# Side-chain replacements in a minibinder against a VapC family toxin

The target was a VapC family toxin of a type II toxin-antitoxin system from Actinomycetes.

Target sequence: MTAVLDASAVLALLFGEPGAEAVVEHIASGAAISTVNLAEVATVLVRNDRDPRTVLDPLRAQVEVLPFTDADALTSAQLYPQVSARGLSLGDRVCLALARRLEAPAVTAEHLWSDLELDVRIDTIRTRQR

Starting binder sequence: DERFARFLRFLLRAFRKGFIFNPEEILRRFVRRELERRGGEDTEELIRALEEFKRSISEDSPRGRRWRRFLDELIEELRQ

The predicted pose of the binder on its target:
Amino acid sequence: MTAVLDASAVLALLFGEPGAEAVVEHIASGAAISTVNLAEVATVLVRNDRDPRTVLDPLRAQVEVLPFTDADALTSAQLYPQVSARGLSLGDRVCLALARRLEAPAVTAEHLWSDLELDVRIDTIRTRQR
Amino acid sequence: DERFARFLRFLLRAFRKGFIFNPEEILRRFVRRELERRGGEDTEELIRALEEFKRSISEDSPRGRRWRRFLDELIEELRQ
């Protein structure tokens, strides 16, 4: 079953943060990521003095990388009223748009996504800190 | 089971390719979750799977030797 990973989920995997094990399970069962969210991950790697190609090329062999389409752009805009008060970025809405298009869960490290009333199933890889 | 085997195969690839920066913690968290899912039972089965995984890691490099030591520690924790 395909799941759609946002940038925070992939970063948790790459840096071994809490919840990374759930991301591995999603990838092993089939996972996709938008090119926009991949760009976000690549940018974080650059800021951390890592070569994005060395890190992401092996990862891209394990996940399906899908383009951000015209339709996804419109869907991301339609999501804005539902998520803007919670501070979700364009990249977050891109992930949600892809998840809606694939009829698949969106996988994230961000707790706030679970509080949203969306057409998209949300799978948060970490519990809220206590 | 097949879920644990798929997880270990992914980690082996990630280890060999070097694209995950802290795979030890990922494995430790997964094993803990597997024990919880199994109600604390079948520890010997997990140990056998981890021992097989350890045998697939070369001891010819410092990184491989570090991983093998980590796996020994994890297996010992499961035996307690």

All structures and binding outcomes described here were predicted by computation, and none was measured experimentally.

## Arg6Gln and Phe30Leu

The variant combining Arg6Gln and Phe30Leu had lower predicted affinity than the parent sequence, initially the starting binder. Arg6, in the binder's first helix, had only grazed target Ala28 and Ser29, while Phe30, in the second, lay against target Glu21 and Glu25. The variant could not be placed reliably, leaving the role of each replacement unresolved.

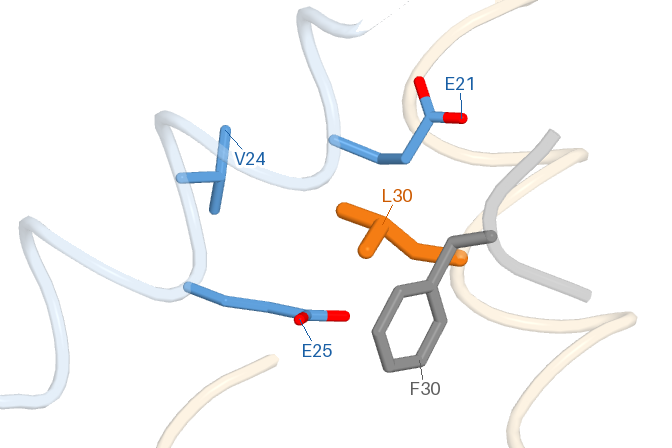
Phe30Leu beside target Glu21, Val24 and Glu25, with the old side chain gray, the new one orange and target residues blue. Here and below, any dashes link polar atoms that lie close in one sampled model; the text counts only contacts that most of the models share.

## Phe30Tyr

With Phe30Tyr applied, predicted binding was essentially maintained, and the parent sequence stayed unchanged. Tyrosine preserved the ring's packing against target Glu21 and Glu25 and added a hydrogen bond to Glu25. Binder Arg29 meanwhile lost its hydrogen bond to the backbone of target Glu17, which may have offset the gain.

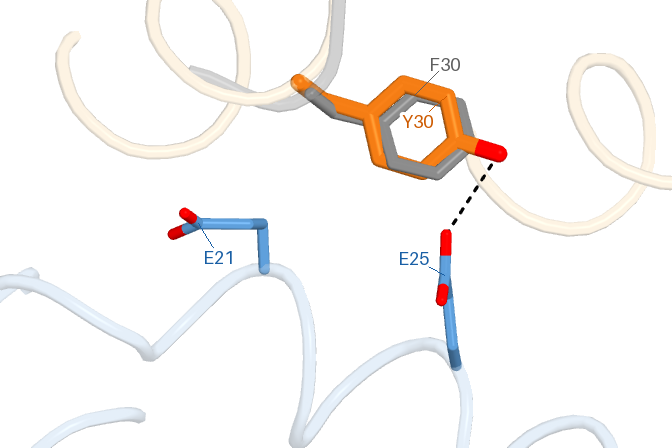
Phe30Tyr with target Glu21 and Glu25.

## Arg33Lys

Carrying Arg33Lys, the binder was expected to attach about as firmly as the parent sequence, which was retained. Arginine at this second-helix position had formed a salt bridge with target Glu25, whereas lysine paired with and rested against target Glu21. One ion pair apparently substituted for the other.

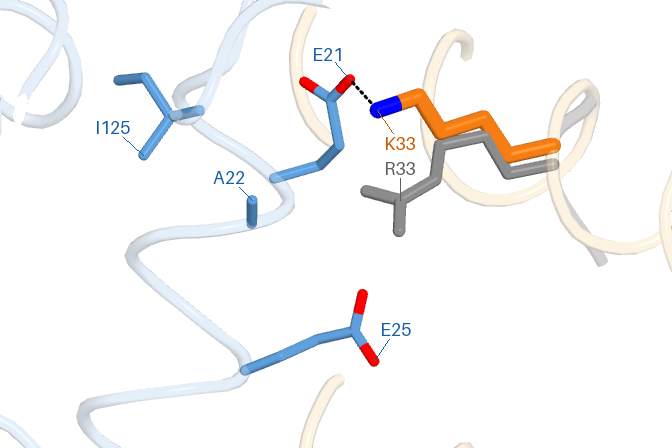
Arg33Lys near target Glu21, Ala22, Glu25 and Ile125.

## Phe21Asp

The Phe21Asp variant was predicted to bind better and became the parent sequence. In the loop between the binder's first two helices, Phe21 had touched target Leu14, Phe15, Leu45, Arg50 and Val55. Aspartate kept the backbone hydrogen bond to Leu14 and the contact with Phe15, and formed a salt bridge with Arg50. Binder Arg6 also settled against target Ala28. Complementing the charge of Arg50 seemed to be worth more than the lost hydrophobic packing.

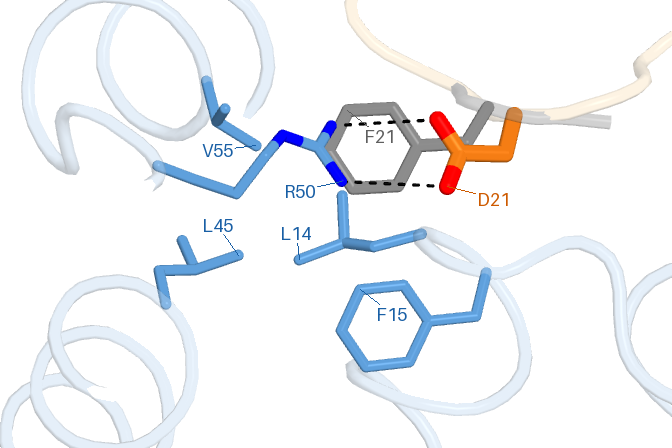
Phe21Asp among target Leu14, Phe15, Leu45, Arg50 and Val55.

## Arg29Leu

Arg29Leu was computed to be highly detrimental to binding and was discarded. From the second helix, Arg29 had donated a hydrogen bond to the backbone of target Gly16 and leaned on target Pro18 and Glu21. With leucine, no dependable complex emerged. This acidic edge of the site probably needed a long, charged hydrogen-bond donor.

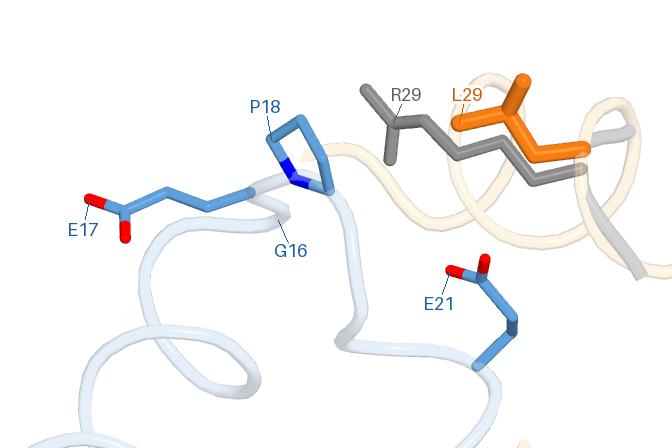
Arg29Leu near target Gly16, Glu17, Pro18 and Glu21, with the variant superimposed on the earlier design's pose.

## Phe30Tyr and Arg33Lys

Together, Phe30Tyr and Arg33Lys were favorable for predicted binding, and both entered the parent sequence. Phe30 had covered target Glu21 and Glu25, while Tyr30 packed on Glu25 only. Arg33 had by then bridged both glutamates, while Lys33 paired with Glu21 only. These contacts did not explain the gain. Each replacement had been neutral alone, before Phe21Asp, so either their combination or the new background may have mattered.

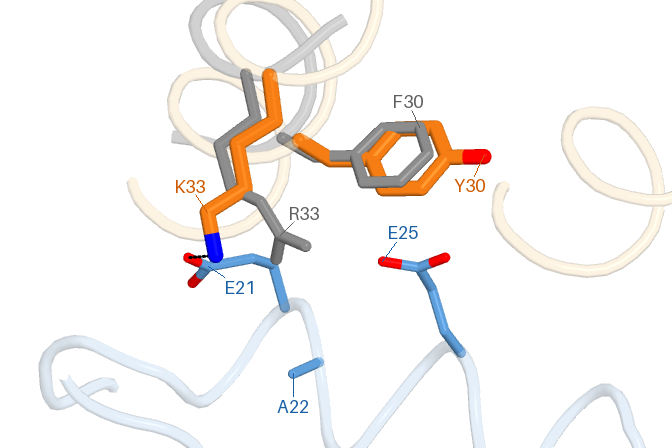
Phe30Tyr and Arg33Lys beside target Glu21, Ala22 and Glu25.

## Phe10His, Phe19Trp and Ile20Phe

The variant with Phe10His, Phe19Trp and Ile20Phe had far lower predicted affinity and was set aside. Phe10, in the first helix, had nestled among target Leu13, Val24, Ile27 and Gln62. In the binder's loop, Phe19 had contacted target Val55, Pro58 and Leu59, and Ile20 had met target Leu13. The variant's binding mode was uncertain. Added polarity at position 10, added bulk in the loop, or both could have disrupted this largely hydrophobic fit.

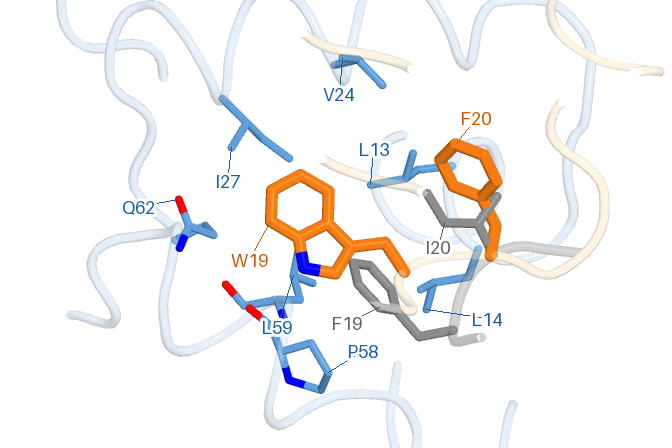
Phe19Trp and Ile20Phe with target Leu13, Leu14, Val24, Ile27, Pro58, Leu59 and Gln62.

## Arg6Glu, Phe7Tyr and Asp21Thr

With Arg6Glu, Phe7Tyr and Asp21Thr applied, modelled binding was greatly reduced, and none was kept. Arg6 had hydrogen-bonded to the backbone of target Ala28, neighboring Phe7 had lain across target Glu21, Val24 and Glu25, and Asp21 had paired with target Arg50. No trustworthy arrangement was found for the variant. Glutamate cannot donate arginine's hydrogen bond and threonine cannot form a salt bridge, although neither loss was tested separately.

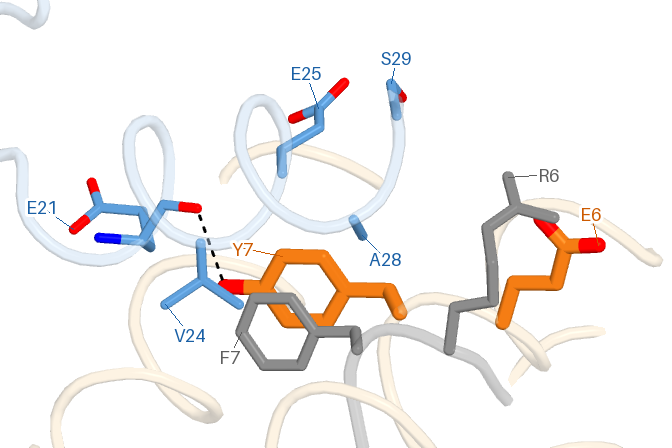
Arg6Glu and Phe7Tyr near target Glu21, Val24, Glu25, Ala28 and Ser29.

## Phe10Pro and Ile20Val

Carrying Phe10Pro and Ile20Val, the binder was expected to attach less firmly, so the parent sequence stood. Pro10 touched target Val24 and Ala28 but lost phenylalanine's reach to Leu13, Ile27 and Gln62. Val20 kept isoleucine's contact with target Leu13, and binder Phe19 gained one with target Leu14. Proline, which is small and tends to distort helices, was the more plausible cause.

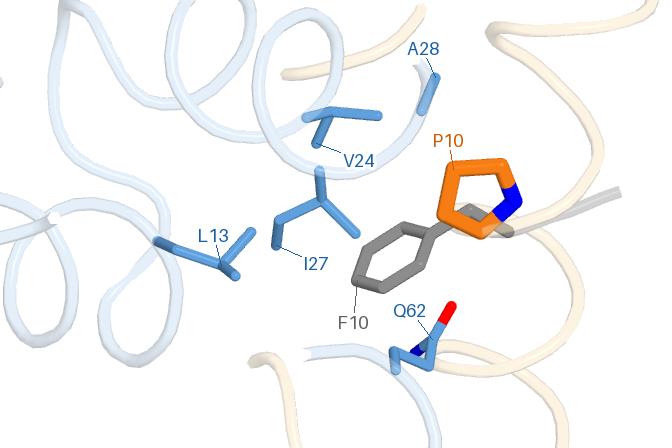
Phe10Pro among target Leu13, Val24, Ile27, Ala28 and Gln62.

## Phe10His and Phe19Val

The Phe10His and Phe19Val variant was predicted to bind far worse than the parent sequence and was dropped. His10 touched target Ile27 and Ala28 and hydrogen-bonded to Gln62, but no longer met Leu13 or Val24. Val19 kept target Val55 and Pro58, lost Leu59, and made a backbone hydrogen bond to Arg50. Binder Arg29 gained a salt bridge with target Glu21. The new polar interactions apparently could not make up for the diminished nonpolar packing.

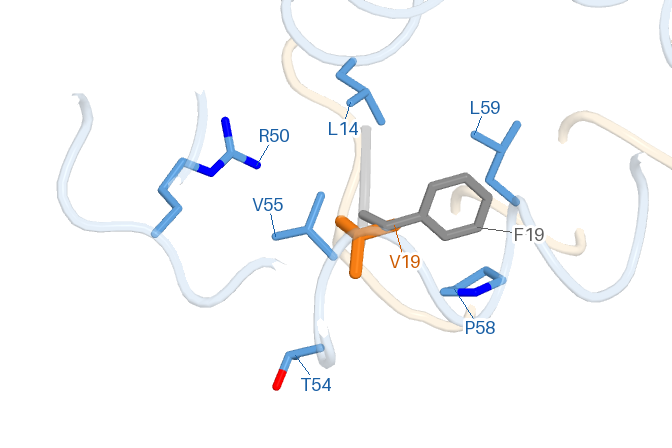
Phe19Val with target Leu14, Arg50, Thr54, Val55, Pro58 and Leu59.

## Lys17Asp, Phe19Asn and Arg29Lys

The combination of Lys17Asp, Phe19Asn and Arg29Lys was computed to be very damaging to binding and was not adopted. The binder took a different pose. Lys17, in the first helix, had rested on target Pro58, but Asp17 found no lasting partner. Asn19 traded the packing on target Val55, Pro58 and Leu59 for a backbone hydrogen bond with Gly16. Lys29 paired with target Glu25, leaving arginine's partners Glu17, Pro18 and Glu21. Losing several anchors at once probably allowed the shift.

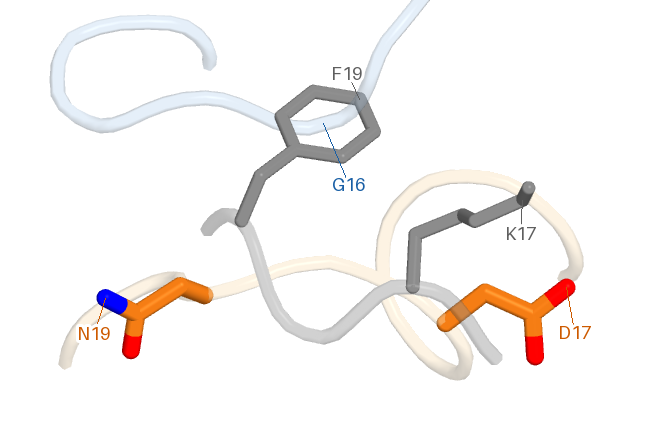
Lys17Asp and Phe19Asn with target Gly16, the old binder being superimposed on the new pose.

## Phe7Tyr and Arg13Glu

Phe7Tyr with Arg13Glu was unfavorable for predicted binding, and the pair was rejected. Tyr7 retained phenylalanine's contacts and added a hydrogen bond to the backbone of target Glu21. In the same helix, Glu13 lost the packing and hydrogen bond that arginine had made with target Gln62. Binder Lys33 also switched from target Glu21 to Glu25, and binder Ile26 left target Gly16. The hydroxyl may have disturbed its neighbors, but its effect was not isolated.

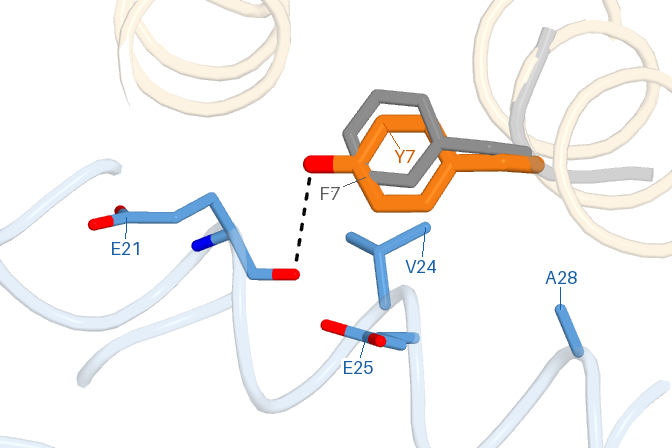
Phe7Tyr against target Glu21, Val24, Glu25 and Ala28.

## Arg3Leu and Leu11Met

The variant with Arg3Leu and Leu11Met had higher predicted affinity and became the parent sequence. Neither first-helix position had been in stable contact, since Arg3 no longer made its initial salt bridge with target Glu25. Leu3 now packed against target Glu25 and Ala28, and Met11 reached Val24. This wider nonpolar surface seemingly outweighed the loss of binder Lys33's salt bridge with target Glu21 and the approach of binder Glu34 to the like-charged target Glu25.

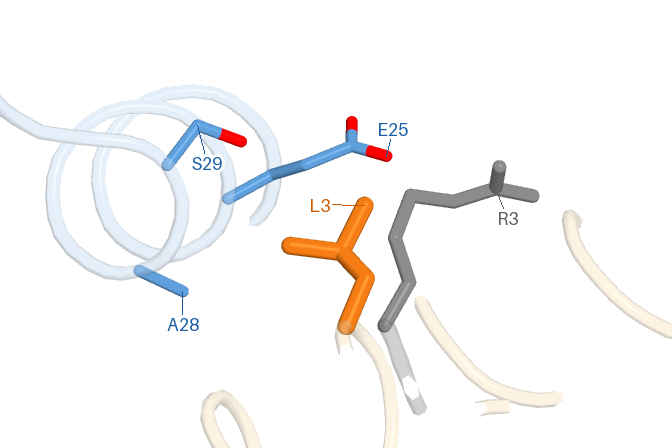
Arg3Leu beside target Glu25, Ala28 and Ser29.

## Phe10Ala and Asp21Asn

With Phe10Ala and Asp21Asn applied, predicted binding fell sharply, and the parent sequence was kept. Phe10 had spanned target Leu13, Val24, Ile27, Leu59 and Gln62, and Asp21 had supplied the charge opposite target Arg50. The variant could not be positioned with confidence. Removing the ring, neutralizing the charge, or both could account for the decline.

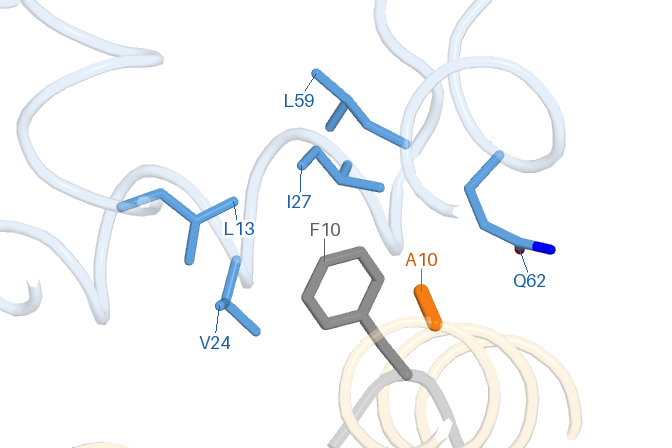
Phe10Ala among target Leu13, Val24, Ile27, Leu59 and Gln62.

## Phe7Arg

Carrying Phe7Arg, the binder was expected to attach much less firmly, and the replacement was discarded. Phe7 had lain on target Glu21, Val24 and Glu25, and arginine yielded no reliable complex. Although the glutamates might seem to invite a positive charge, the ring probably served to cover Val24 and their aliphatic stems.

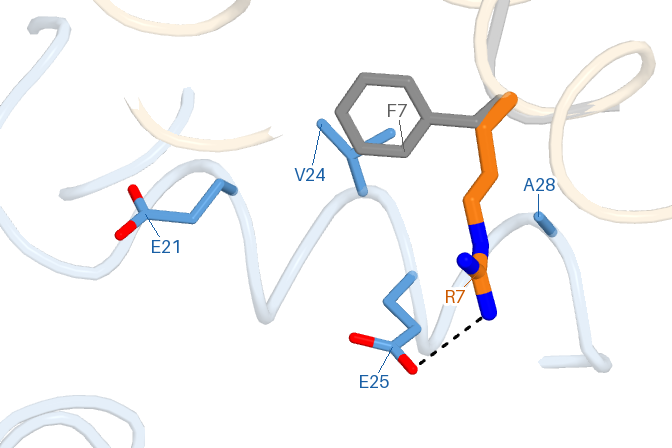
Phe7Arg near target Glu21, Val24, Glu25 and Ala28.

## Leu3Ala and Arg29Met

The Leu3Ala and Arg29Met variant was predicted to bind far worse and was not carried forward. Ala3 lost leucine's contacts with target Glu25 and Ala28. Met29 still touched target Glu21 but could not reproduce arginine's salt bridge to it. The result was consistent with that of Arg29Leu, although shortening position 3 may also have contributed.

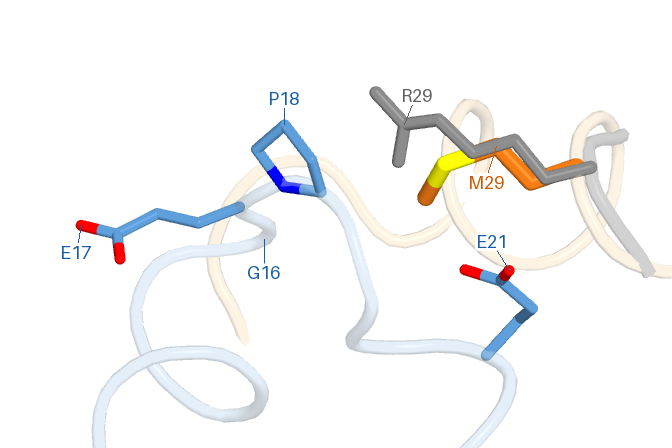
Arg29Met beside target Gly16, Glu17, Pro18 and Glu21.

## Arg13Glu, Lys17Tyr and Ile20Val

Arg13Glu, Lys17Tyr and Ile20Val were jointly computed to benefit binding, and all entered the parent sequence. Glu13 merely brushed target Gln62, without arginine's hydrogen bond. Tyr17 took over lysine's contact with target Pro58, and Val20 kept target Leu13 but not Leu14. Binder Lys33 regained its salt bridge with target Glu21. Aromatic rings pack well on proline, which may have helped, but no replacement could be credited individually. Glu13 and Val20, both seen earlier in variants predicted to be weaker, were at least tolerated here.

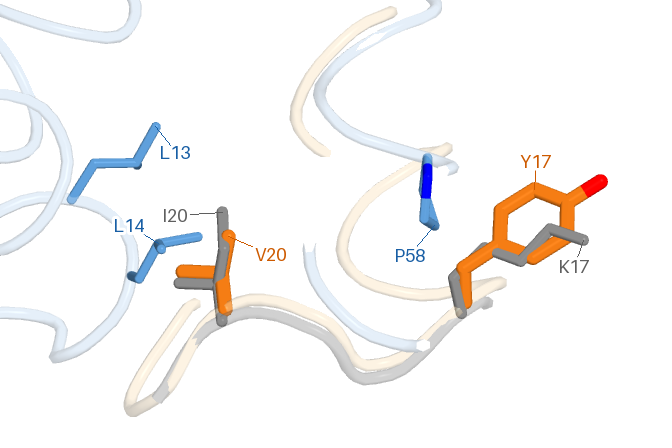
Lys17Tyr and Ile20Val with target Leu13, Leu14 and Pro58.

## Leu3Ile and Arg6Ile

Leu3Ile with Arg6Ile was strongly unfavorable for predicted binding, and neither was retained. Ile3 touched target Ala28 and Ser29 instead of Glu25 and Ala28. Ile6 still met Ala28 but lacked arginine's hydrogen bond to its backbone. Binder Tyr30 also lost its hydrogen bond to target Glu25, and binder Lys33 disengaged from target Glu21. The β-branched side chains may have altered how both helices sat on the target.

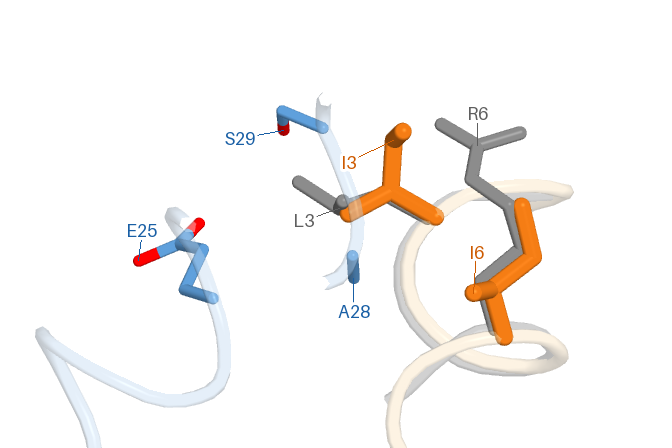
Leu3Ile and Arg6Ile near target Glu25, Ala28 and Ser29.

## The final design and the preferences of the target

The best design carried Arg3Leu, Leu11Met, Arg13Glu, Lys17Tyr, Ile20Val, Phe21Asp, Phe30Tyr and Arg33Lys. It was predicted to bind far better than the starting binder, with a confidently modelled interface.

Final binder sequence: DELFARFLRFMLEAFRYGFVDNPEEILRRYVRKELERRGGEDTEELIRALEEFKRSISEDSPRGRRWRRFLDELIEELRQ

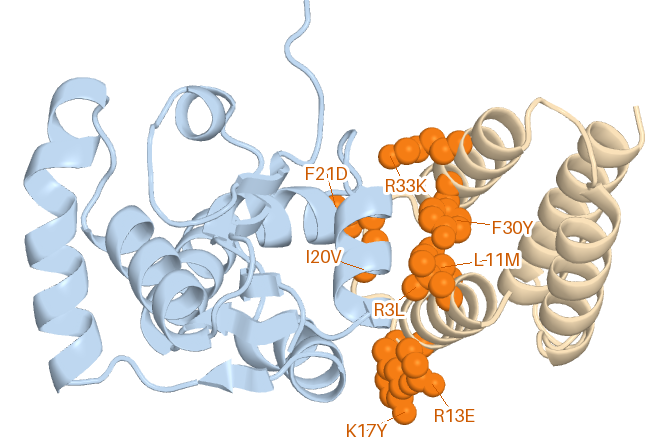
The final complex, with the target pale blue, the binder pale orange and side chains differing from the start shown as orange spheres.

The predictions favored a hydrophobic center built from binder Phe7 over target Val24, Phe10 against target Leu13, Val24, Ile27 and Leu59, and Phe19 on target Val55, Pro58 and Leu59. Binder Leu3, Met11, Tyr17, Val20 and Ile26 extended this surface, although their individual contributions were not established.

Around that center, the predictions favored complementary polar groups. Binder Asp21 suited target Arg50, and binder Arg29 suited target Glu21 and the backbone of Gly16 and Glu17. Binder Tyr30 and Lys33 engaged target Glu25 and Glu21, respectively, and every variant that replaced Arg6, the hydrogen-bond donor to target Ala28, had weaker predicted binding.

The clearest changes to avoid, each modelled alone, were arginine at binder position 7 and leucine at position 29. Evidence from combined replacements also argued against small or polar residues at positions 10 and 19, tryptophan and phenylalanine together at 19 and 20, and loss of the negative charge at 21.